Student: Which surface of the target, the probable chemoreceptor glutamine deamidase CheD from Sporolactobacillaceae, does this minibinder cover?

The target: MIHVGLSEIKCAESPETLKTMGLGSCVGVILFSEKERSAGMAHVMLPDSSLARSDHFPPGKFANTAVPEMVRLLTREHGLSPGSLRAKIAGGAEMFKSYRPLPMGSIGKRNVAAVKKQLEIFHIPIVAEETGADYGRTIEFFTETCSLMIRAIYKGERII

The starting binder: MKSLYENFKETMKSILESDNPREKIKEEIEKLRKNGPPSEETEEILSYYKQYLEILEIFEDEQ

This is the structural model for those sequences.
Amino acid sequence: MIHVGLSEIKCAESPETLKTMGLGSCVGVILFSEKERSAGMAHVMLPDSSLARSDHFPPGKFANTAVPEMVRLLTREHGLSPGSLRAKIAGGAEMFKSYRPLPMGSIGKRNVAAVKKQLEIFHIPIVAEETGADYGRTIEFFTETCSLMIRAIYKGERII
Amino acid sequence: MKSLYENFKETMKSILESDNPREKIKEEIEKLRKNGPPSEETEEILSYYKQYLEILEIFEDEQ
Repeated sequence: MIHVGLSEIKCAESPETLKTMGLGSCVGVILFSEKERSAGMAHVMLPDSSLARSDHFPPGKFANTAVPEMVRLLTREHGLSPGSLRAKIAGGAEMFKSYRPLPMGSIGKRNVAAVKKQLEIFHIPIVAEETGADYGRTIEFFTETCSLMIRAIYKGERII
Repeated sequence: MKSLYENFKETMKSILESDNPREKIKEEIEKLRKNGPPSEETEEILSYYKQYLEILEIFEDEQ
């Protein structure tokens, strides 16, 4: 099991798994190839790198830098065919929507939209999705089966 | 008894209604790092606090 932290991108090949803890407004993005049984996972925090507070940030932090870096790693460094890449995404919750007059209640939606825009640019189909709602999620991607397990407190587990 | 997740939700609601939410989140992160049980739930709650601290730092400074 390979753990993916906030703003990180990690890659794995079968039989390894990729796991990330605690997706609130963040989006977990998985790009994978069924043929190669290999994947990358990112824990994306924010929609666009124009929000960066410094010039030094991990590419996984923002949707518009995370998805291109994942594609580069998987195709250039791990040799996956670009046309074989498929996506699964989860997260983007709005856990505290009604408590402050901030875009905080919308940041989950913005993250999901930004990730989808990037995936469209790279022509990567989203084959499964569990995004939005008002609860946090922990996810694990199984390279052997290309399945995504999603656990949410008081909601149980789902496989997509 | 309340789970860590239930306590987190109640604590965060109080923080978001306060005058100094960013400092209060920093305090909660430090408390969990020092005194939290060594569990996956503790790491999950730390992840939520860190996410929302970052959002507040970006969007409250822009107001």

Tutor: Binder helix 3 lies along the target's Met21 to Cys26 loop and reaches Arg53, while helix 1 covers Phe96 and Tyr99. Structures and outcomes here all come from computation, with nothing measured in an assay. Mutations and bare position numbers will refer to the binder, and named residues to the target unless marked otherwise.

Student: Is predicted binding better after E40Y, E41S and Y52E? Originally, 40 pairs with Lys19, 41 grazes Ile153 and 52 contacts Phe96.

Tutor: Not better; unchanged. The Lys19 salt bridge goes, but 52 forms one with Arg100, perhaps compensating.

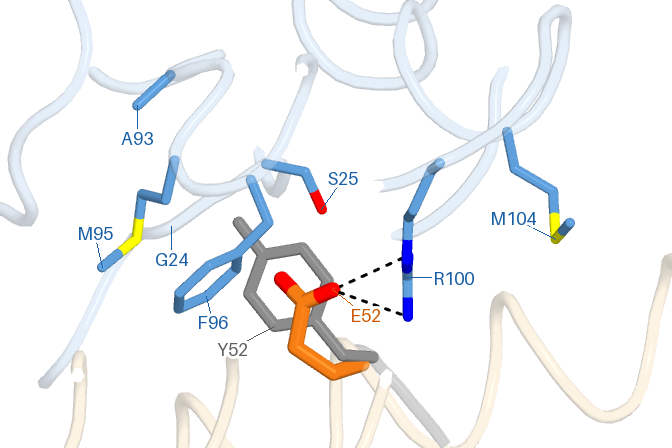
Y52E near Phe96 and Arg100, with the old side chain gray, the new orange and target residues blue. In every panel, a dashed line is a polar contact in that particular model; only those that persist from model to model count as bonds in the text.

Student: I only have budget for predicted improvements. Do K13W, E40M, E44N and Y52M qualify? The original side chains meet Tyr99, Lys19, Gly22 and Phe96, respectively.

Tutor: They don't; predicted binding drops. New hydrogen bonds from 44 to Gly22 and Thr138 apparently cannot offset looser contacts at 40 and 52.

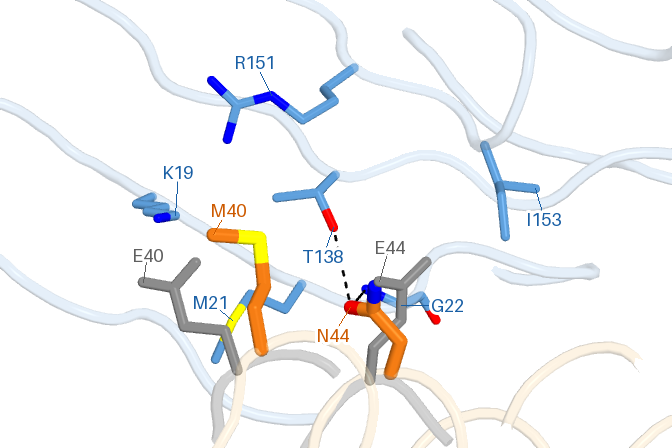
E44N and E40M near Lys19, Gly22 and Thr138.

Student: L16V, S47F and Y52F: gain, loss or wash? Position 16 touches Phe96, Tyr99 and Arg100, 47 hydrogen-bonds to the Met21 and Gly22 backbone, and 52 contacts Phe96.

Tutor: A large predicted loss. Position 16 shifts to Leu102, while phenylalanine at 47 reaches Leu6 and His43 but cannot keep those hydrogen bonds, a plausible cost.

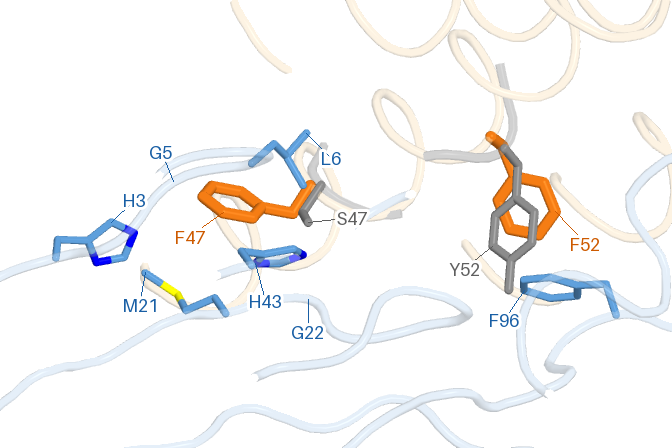
S47F and Y52F near Met21, Gly22 and Phe96.

Student: Do E6D, E54M and E57K help? Position 6 touches Tyr154, 54 pairs with Arg53 and Lys61, and 57 with Arg53.

Tutor: Predicted binding is unchanged. The salt bridges disappear, though methionine against Met45 and Leu46 may substitute with hydrophobic contact.

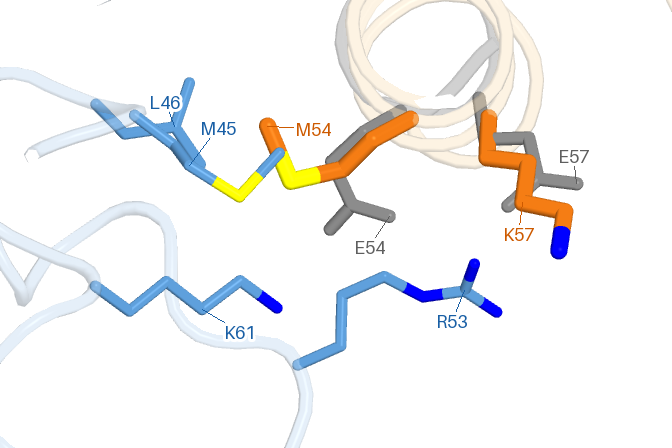
E54M and E57K near Met45, Arg53 and Lys61.

Student: Are L16M, E17Y, L56V and E62V worth funding? Position 16 lies against Phe96 and Tyr99, 17 and 56 only brush the target, and 62 has no lasting contact.

Tutor: No; modelled binding is flat. Methionine keeps both aromatic partners, and the new contact between 17 and Tyr99 brings no evident net benefit.

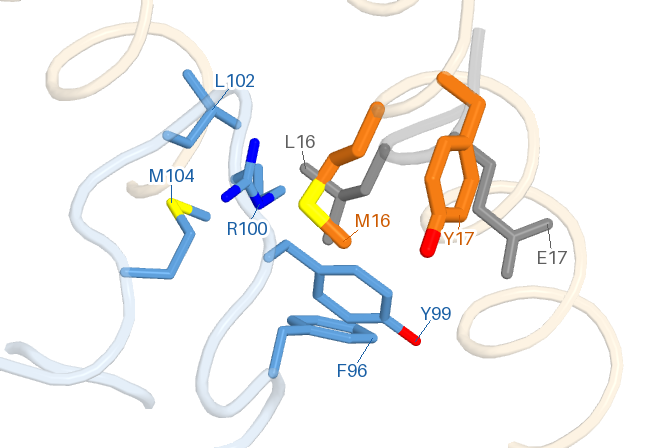
L16M and E17Y near Phe96 and Tyr99.

Student: A quick check on Y5V, F8Y, E44D and Q51K? Position 5 touches Met95, Ile153 and Tyr154, 8 Phe96, and 44 Gly22; 51 hydrogen-bonds to the backbone from Gly22 to Cys26.

Tutor: A large predicted loss, with no reliable placement of the binder. Burying lysine against that loop could be costly, but that is conjecture.

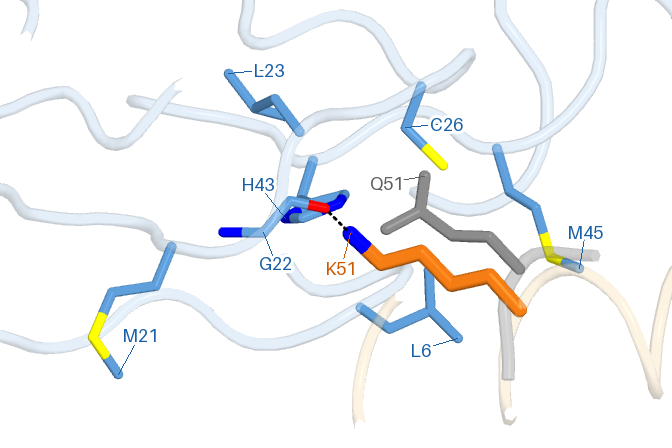
Q51K near Leu6, Gly22 and Cys26.

Student: Is binding better after E17K, I58T and E60M? Position 17 grazes Tyr99, 58 contacts Leu46, Leu51 and Arg53, and 60 pairs with Arg100.

Tutor: Better, the prediction says, so this becomes the best design so far. Lysine settles against Tyr99, threonine keeps both leucines, and 60 loses its salt bridge. Lysine's affinity for aromatic rings might contribute, but no mutation is isolated.

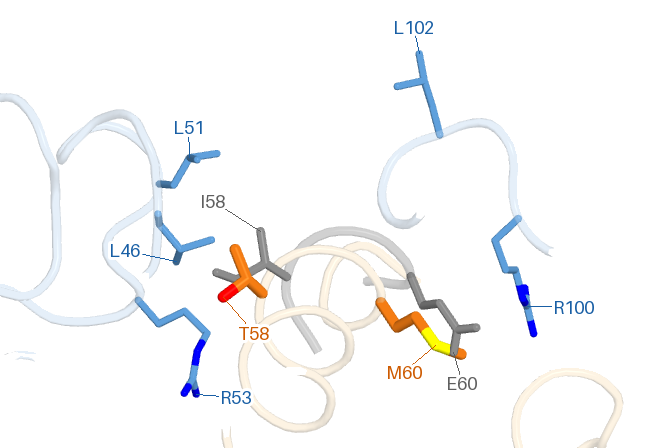
I58T and E60M near Leu46, Leu51 and Arg100.

Student: Building on that, do S3A, M12E, K13R and E44R qualify? Position 3 hydrogen-bonds to Tyr154, 12 and 13 cover Phe96, and 44 skims Gly22.

Tutor: They don't; expected binding falls. Positions 3 and 13 disengage, and glutamate at 12 scarcely reaches Phe96, whose ring probably prefers a nonpolar neighbor.

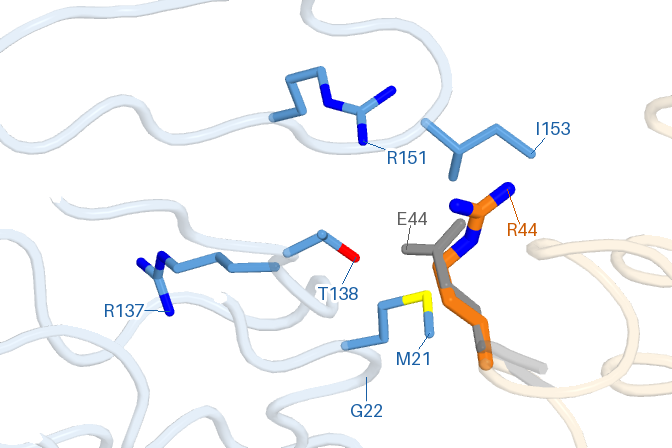
E44R near Gly22, Arg151 and Ile153.

Student: E43P, Y48I, L56I and T58V: gain, loss or wash? Position 43 brushes Met21, 48 spans Gly22 to Gly24, Met95 and Gly136, 56 touches Met104, and 58 Leu46 and Leu51.

Tutor: A predicted loss. Isoleucine at 48 retains only Gly22 and Met95, suggesting it covers this backbone-rich surface less well than tyrosine.

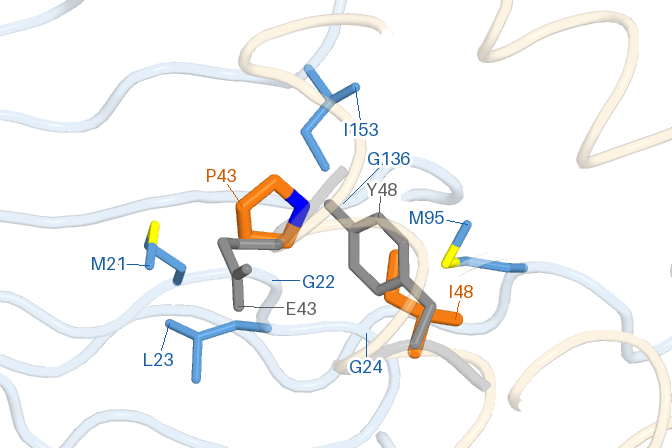
Y48I and E43P near Met21, Gly22 and Met95.

Student: Do L16A, Q51V and E57R improve things? Position 16 contacts Phe96, 51 hydrogen-bonds to the Gly22 loop, and 57 pairs with Arg53.

Tutor: Predicted binding is unchanged. Valine fits against Leu6, Cys26 and Met45, so nonpolar packing may replace those hydrogen bonds. Even a like charge beside Arg53 appears tolerable.

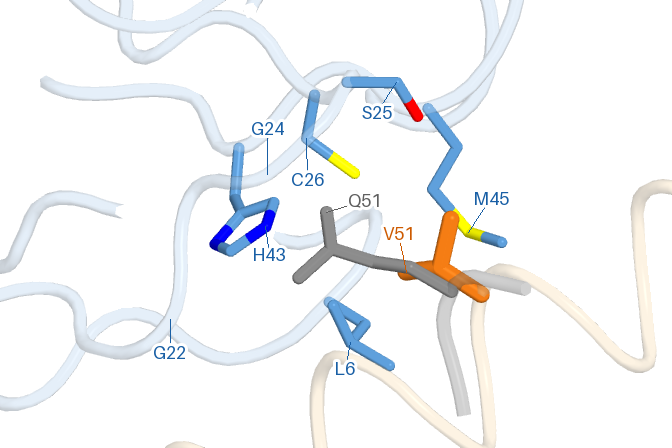
Q51V near Leu6, Cys26 and Met45.

Student: Should my budget cover Y5W, Y52Q, T58W and F59M? Position 5 touches Met95 and Ile153, 52 Met95, Phe96 and Met104, 58 Leu46 and Leu51, and 59 Leu51, Pro103 and Ile107.

Tutor: No; predicted binding declines. Both tryptophans add contacts, but 52 lets go and 59 moves to Leu102. The lost hydrophobic packing may matter more.

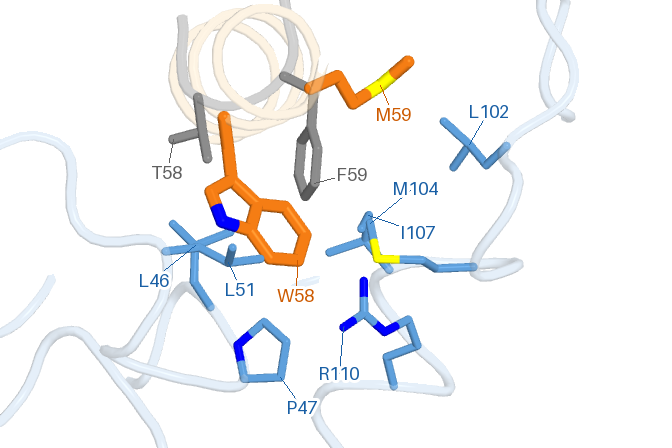
T58W and F59M near Leu51, Ile107 and Arg110.

Student: Your verdict on E40Y, E43D and F59I? Position 40 now pairs with Lys19 and Arg151, 43 brushes Met21, and 59 reaches Leu51 and Ile107.

Tutor: A modelled loss. Tyrosine hydrogen-bonds to Arg151, while 59 contacts Leu46 instead of its former partners. Since E40Y was tolerated earlier, the missing ring at 59 is more suspect.

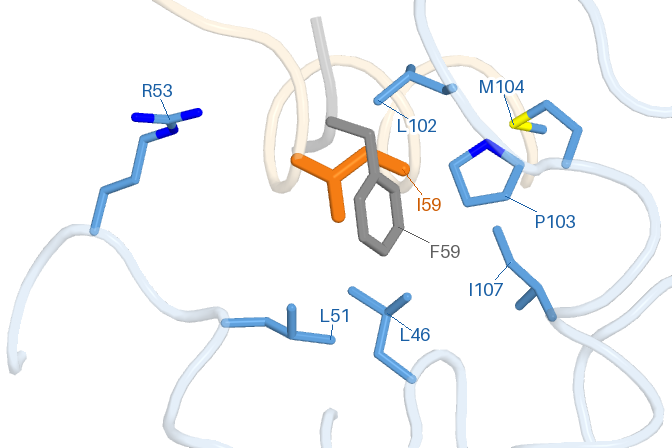
F59I near Leu46, Leu51 and Ile107.

Student: Is binding better with E44Y, Y48H, K50R and E54R? Position 44 skims Gly22, 48 covers that loop, 50 touches Leu6, and 54 pairs with Arg53 and Lys61.

Tutor: No, it's predicted to be far worse. Histidine loses Gly24, tyrosine reaches Gly136 and Ile153, and arginine at 54 replaces salt bridges with possible repulsion.

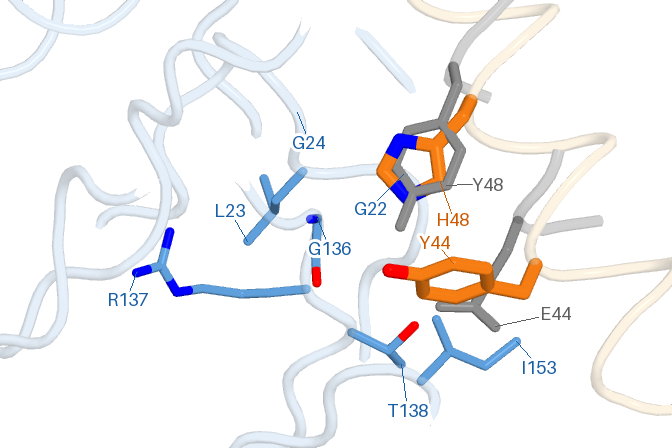
Y48H and E44Y near Gly22, Gly136 and Ile153.

Student: Do L16V, E40P, S47E and I55L earn funding? Position 16 touches Phe96, 40 pairs with Lys19 and Arg151, 47 bonds to the loop backbone, and 55 contacts Met104 and Ile107.

Tutor: They don't; predicted binding falls sharply. Leucine keeps its partners, but 16 leaves Phe96, and 40 and 47 lose their polar bonds. Glutamate probably fits serine's tight space poorly.

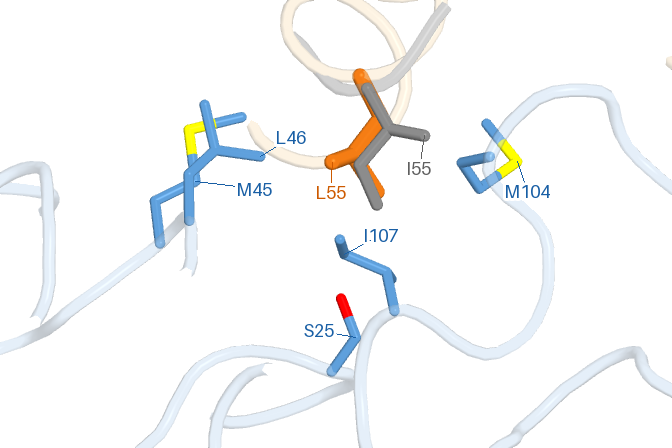
I55L near Met45, Met104 and Ile107.

Student: F8L, K13L, E40I and K50Y: gain, loss or wash? Positions 8 and 13 touch Phe96, 40 has its salt bridges, and 50 contacts Leu6.

Tutor: A predicted loss. Positions 8 and 50 keep their partners, so the likelier costs are 13 leaving Phe96 and the broken salt bridges.

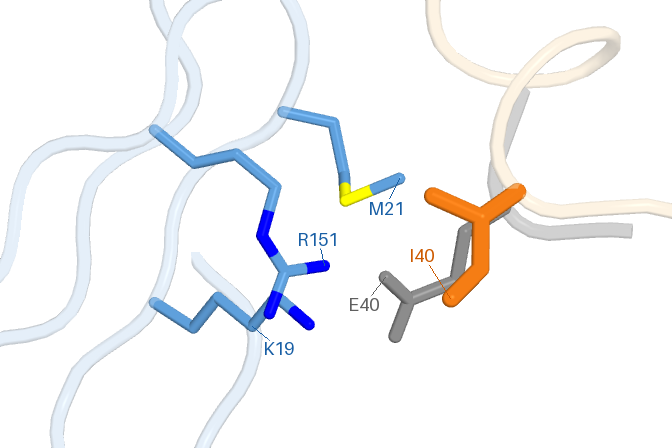
E40I near Lys19, Met21 and Arg151.

Student: Do K13Q, L16Y, K17E and E54H help? Positions 13, 16 and 17 cover Phe96 and Tyr99, while 54 pairs with Arg53 and Lys61.

Tutor: No, modelled binding is worse. Tyrosine reaches both rings and histidine hydrogen-bonds to Lys61, but 13 and 17 largely release Tyr99, which may explain it.

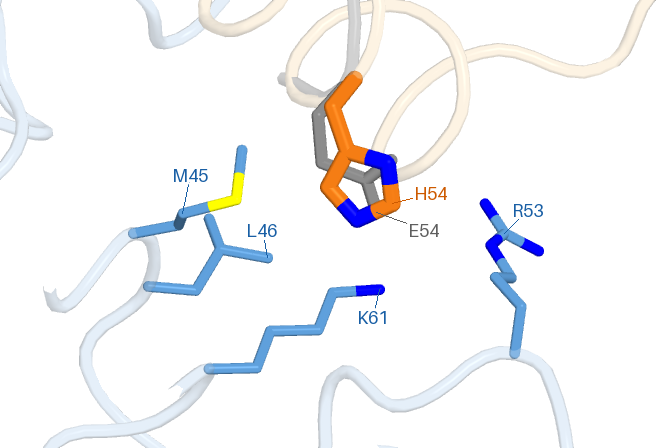
E54H near Met45, Arg53 and Lys61.

Student: Do L16F, E44G and E57H qualify? Position 16 touches Phe96, 44 skims Gly22, and 57 pairs with Arg53.

Tutor: They don't; predicted binding is flat. Phenylalanine adds Tyr99, glycine gives up little, and the salt bridge at 57 again seems dispensable.

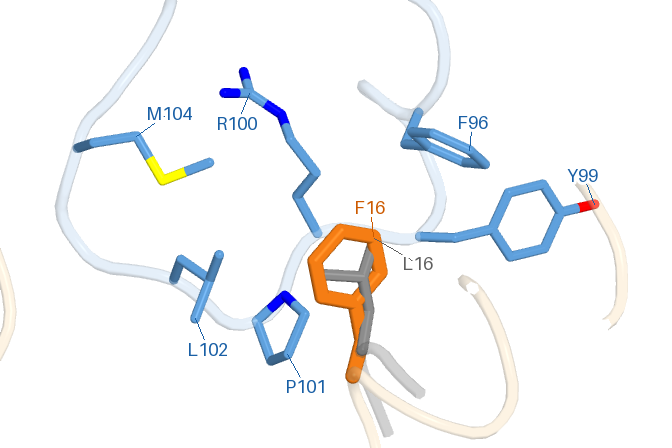
L16F near Phe96 and Tyr99.

Student: A quick check on Y5H, K9M, E44I and L56Y? Position 5 touches Met95 and Ile153, 9 grazes Phe96, 44 skims Gly22, and 56 contacts Met104.

Tutor: A predicted gain, making this the best design so far. Methionine rests on Phe96 and isoleucine on Gly22; histidine keeps Ile153 and tyrosine keeps Met104. Replacing loosely engaged charges with nonpolar contacts may help, though the credit cannot be divided.

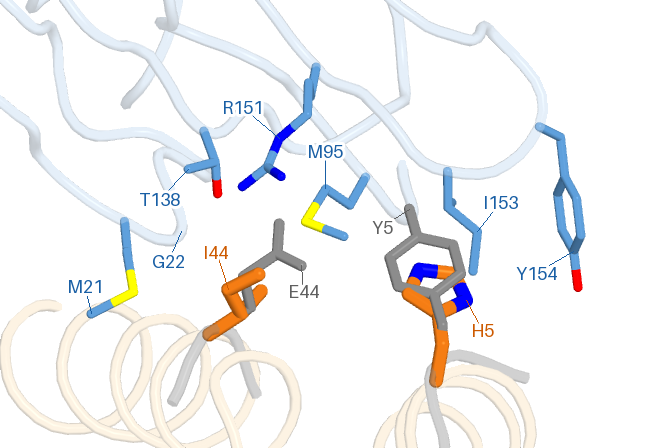
Y5H and E44I near Gly22, Met95 and Ile153.

Student: From there, is binding better after S47H, Y48V, Y56W and E57D? Positions 47 and 48 hold the Gly22 loop, 56 touches Met104, and 57 pairs with Arg53.

Tutor: No, it's predicted to be far worse. Histidine loses the backbone hydrogen bonds and valine retains only Gly22, probably loosening the grip on that loop.

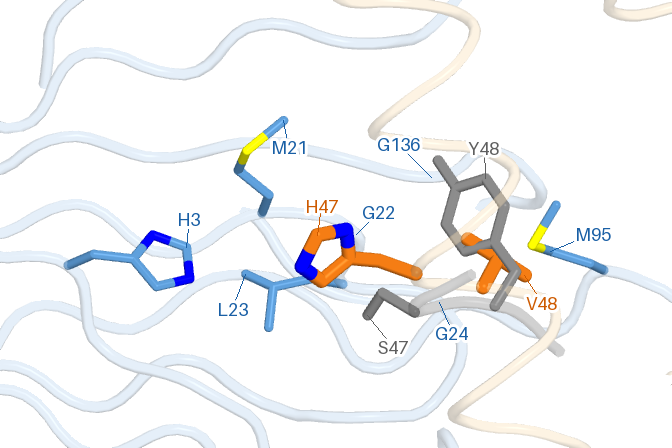
Y48V and S47H near Met21, Gly22 and Met95.

Student: Which design is best overall?

Tutor: The one combining E17K, I58T and E60M with Y5H, K9M, E44I and L56Y. It has a confidently modelled interface and is predicted to bind far better than the start.

Its sequence: MKSLHENFMETMKSILKSDNPREKIKEEIEKLRKNGPPSEETEIILSYYKQYLEIYETFMDEQ

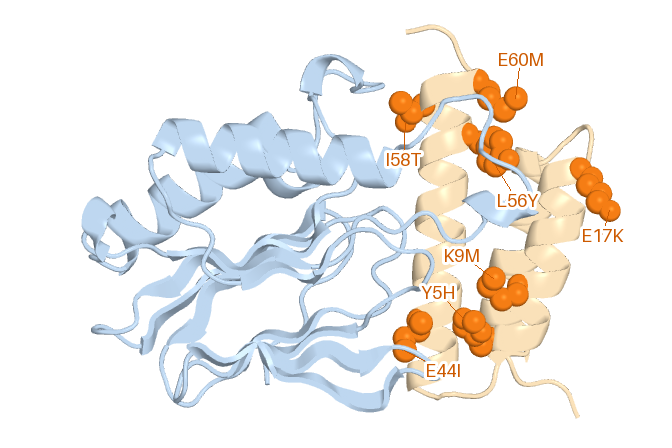
The final complex, with the target pale blue, the binder pale orange and changed side chains as orange spheres.

Student: So what does this target want?

Tutor: The predictions favor a small hydrogen-bonding serine at 47 and a broad tyrosine at 48 against the Gly22 loop. Every variant replacing either fared worse, although always alongside other mutations. Position 51 accepts glutamine or valine.

They also favor nonpolar side chains at 8, 9 and 12 around Phe96, lysines at 13 and 17 beside Tyr99, isoleucine at 44, and phenylalanine at 59 against Leu51 and Ile107. Glutamates suit the basic residues facing 40 and 54, though neither is indispensable, and 57 tolerates several substitutions.

Avoid larger side chains at 47 and smaller ones at 48 or 59, and be wary of positive charge at 51 or 54.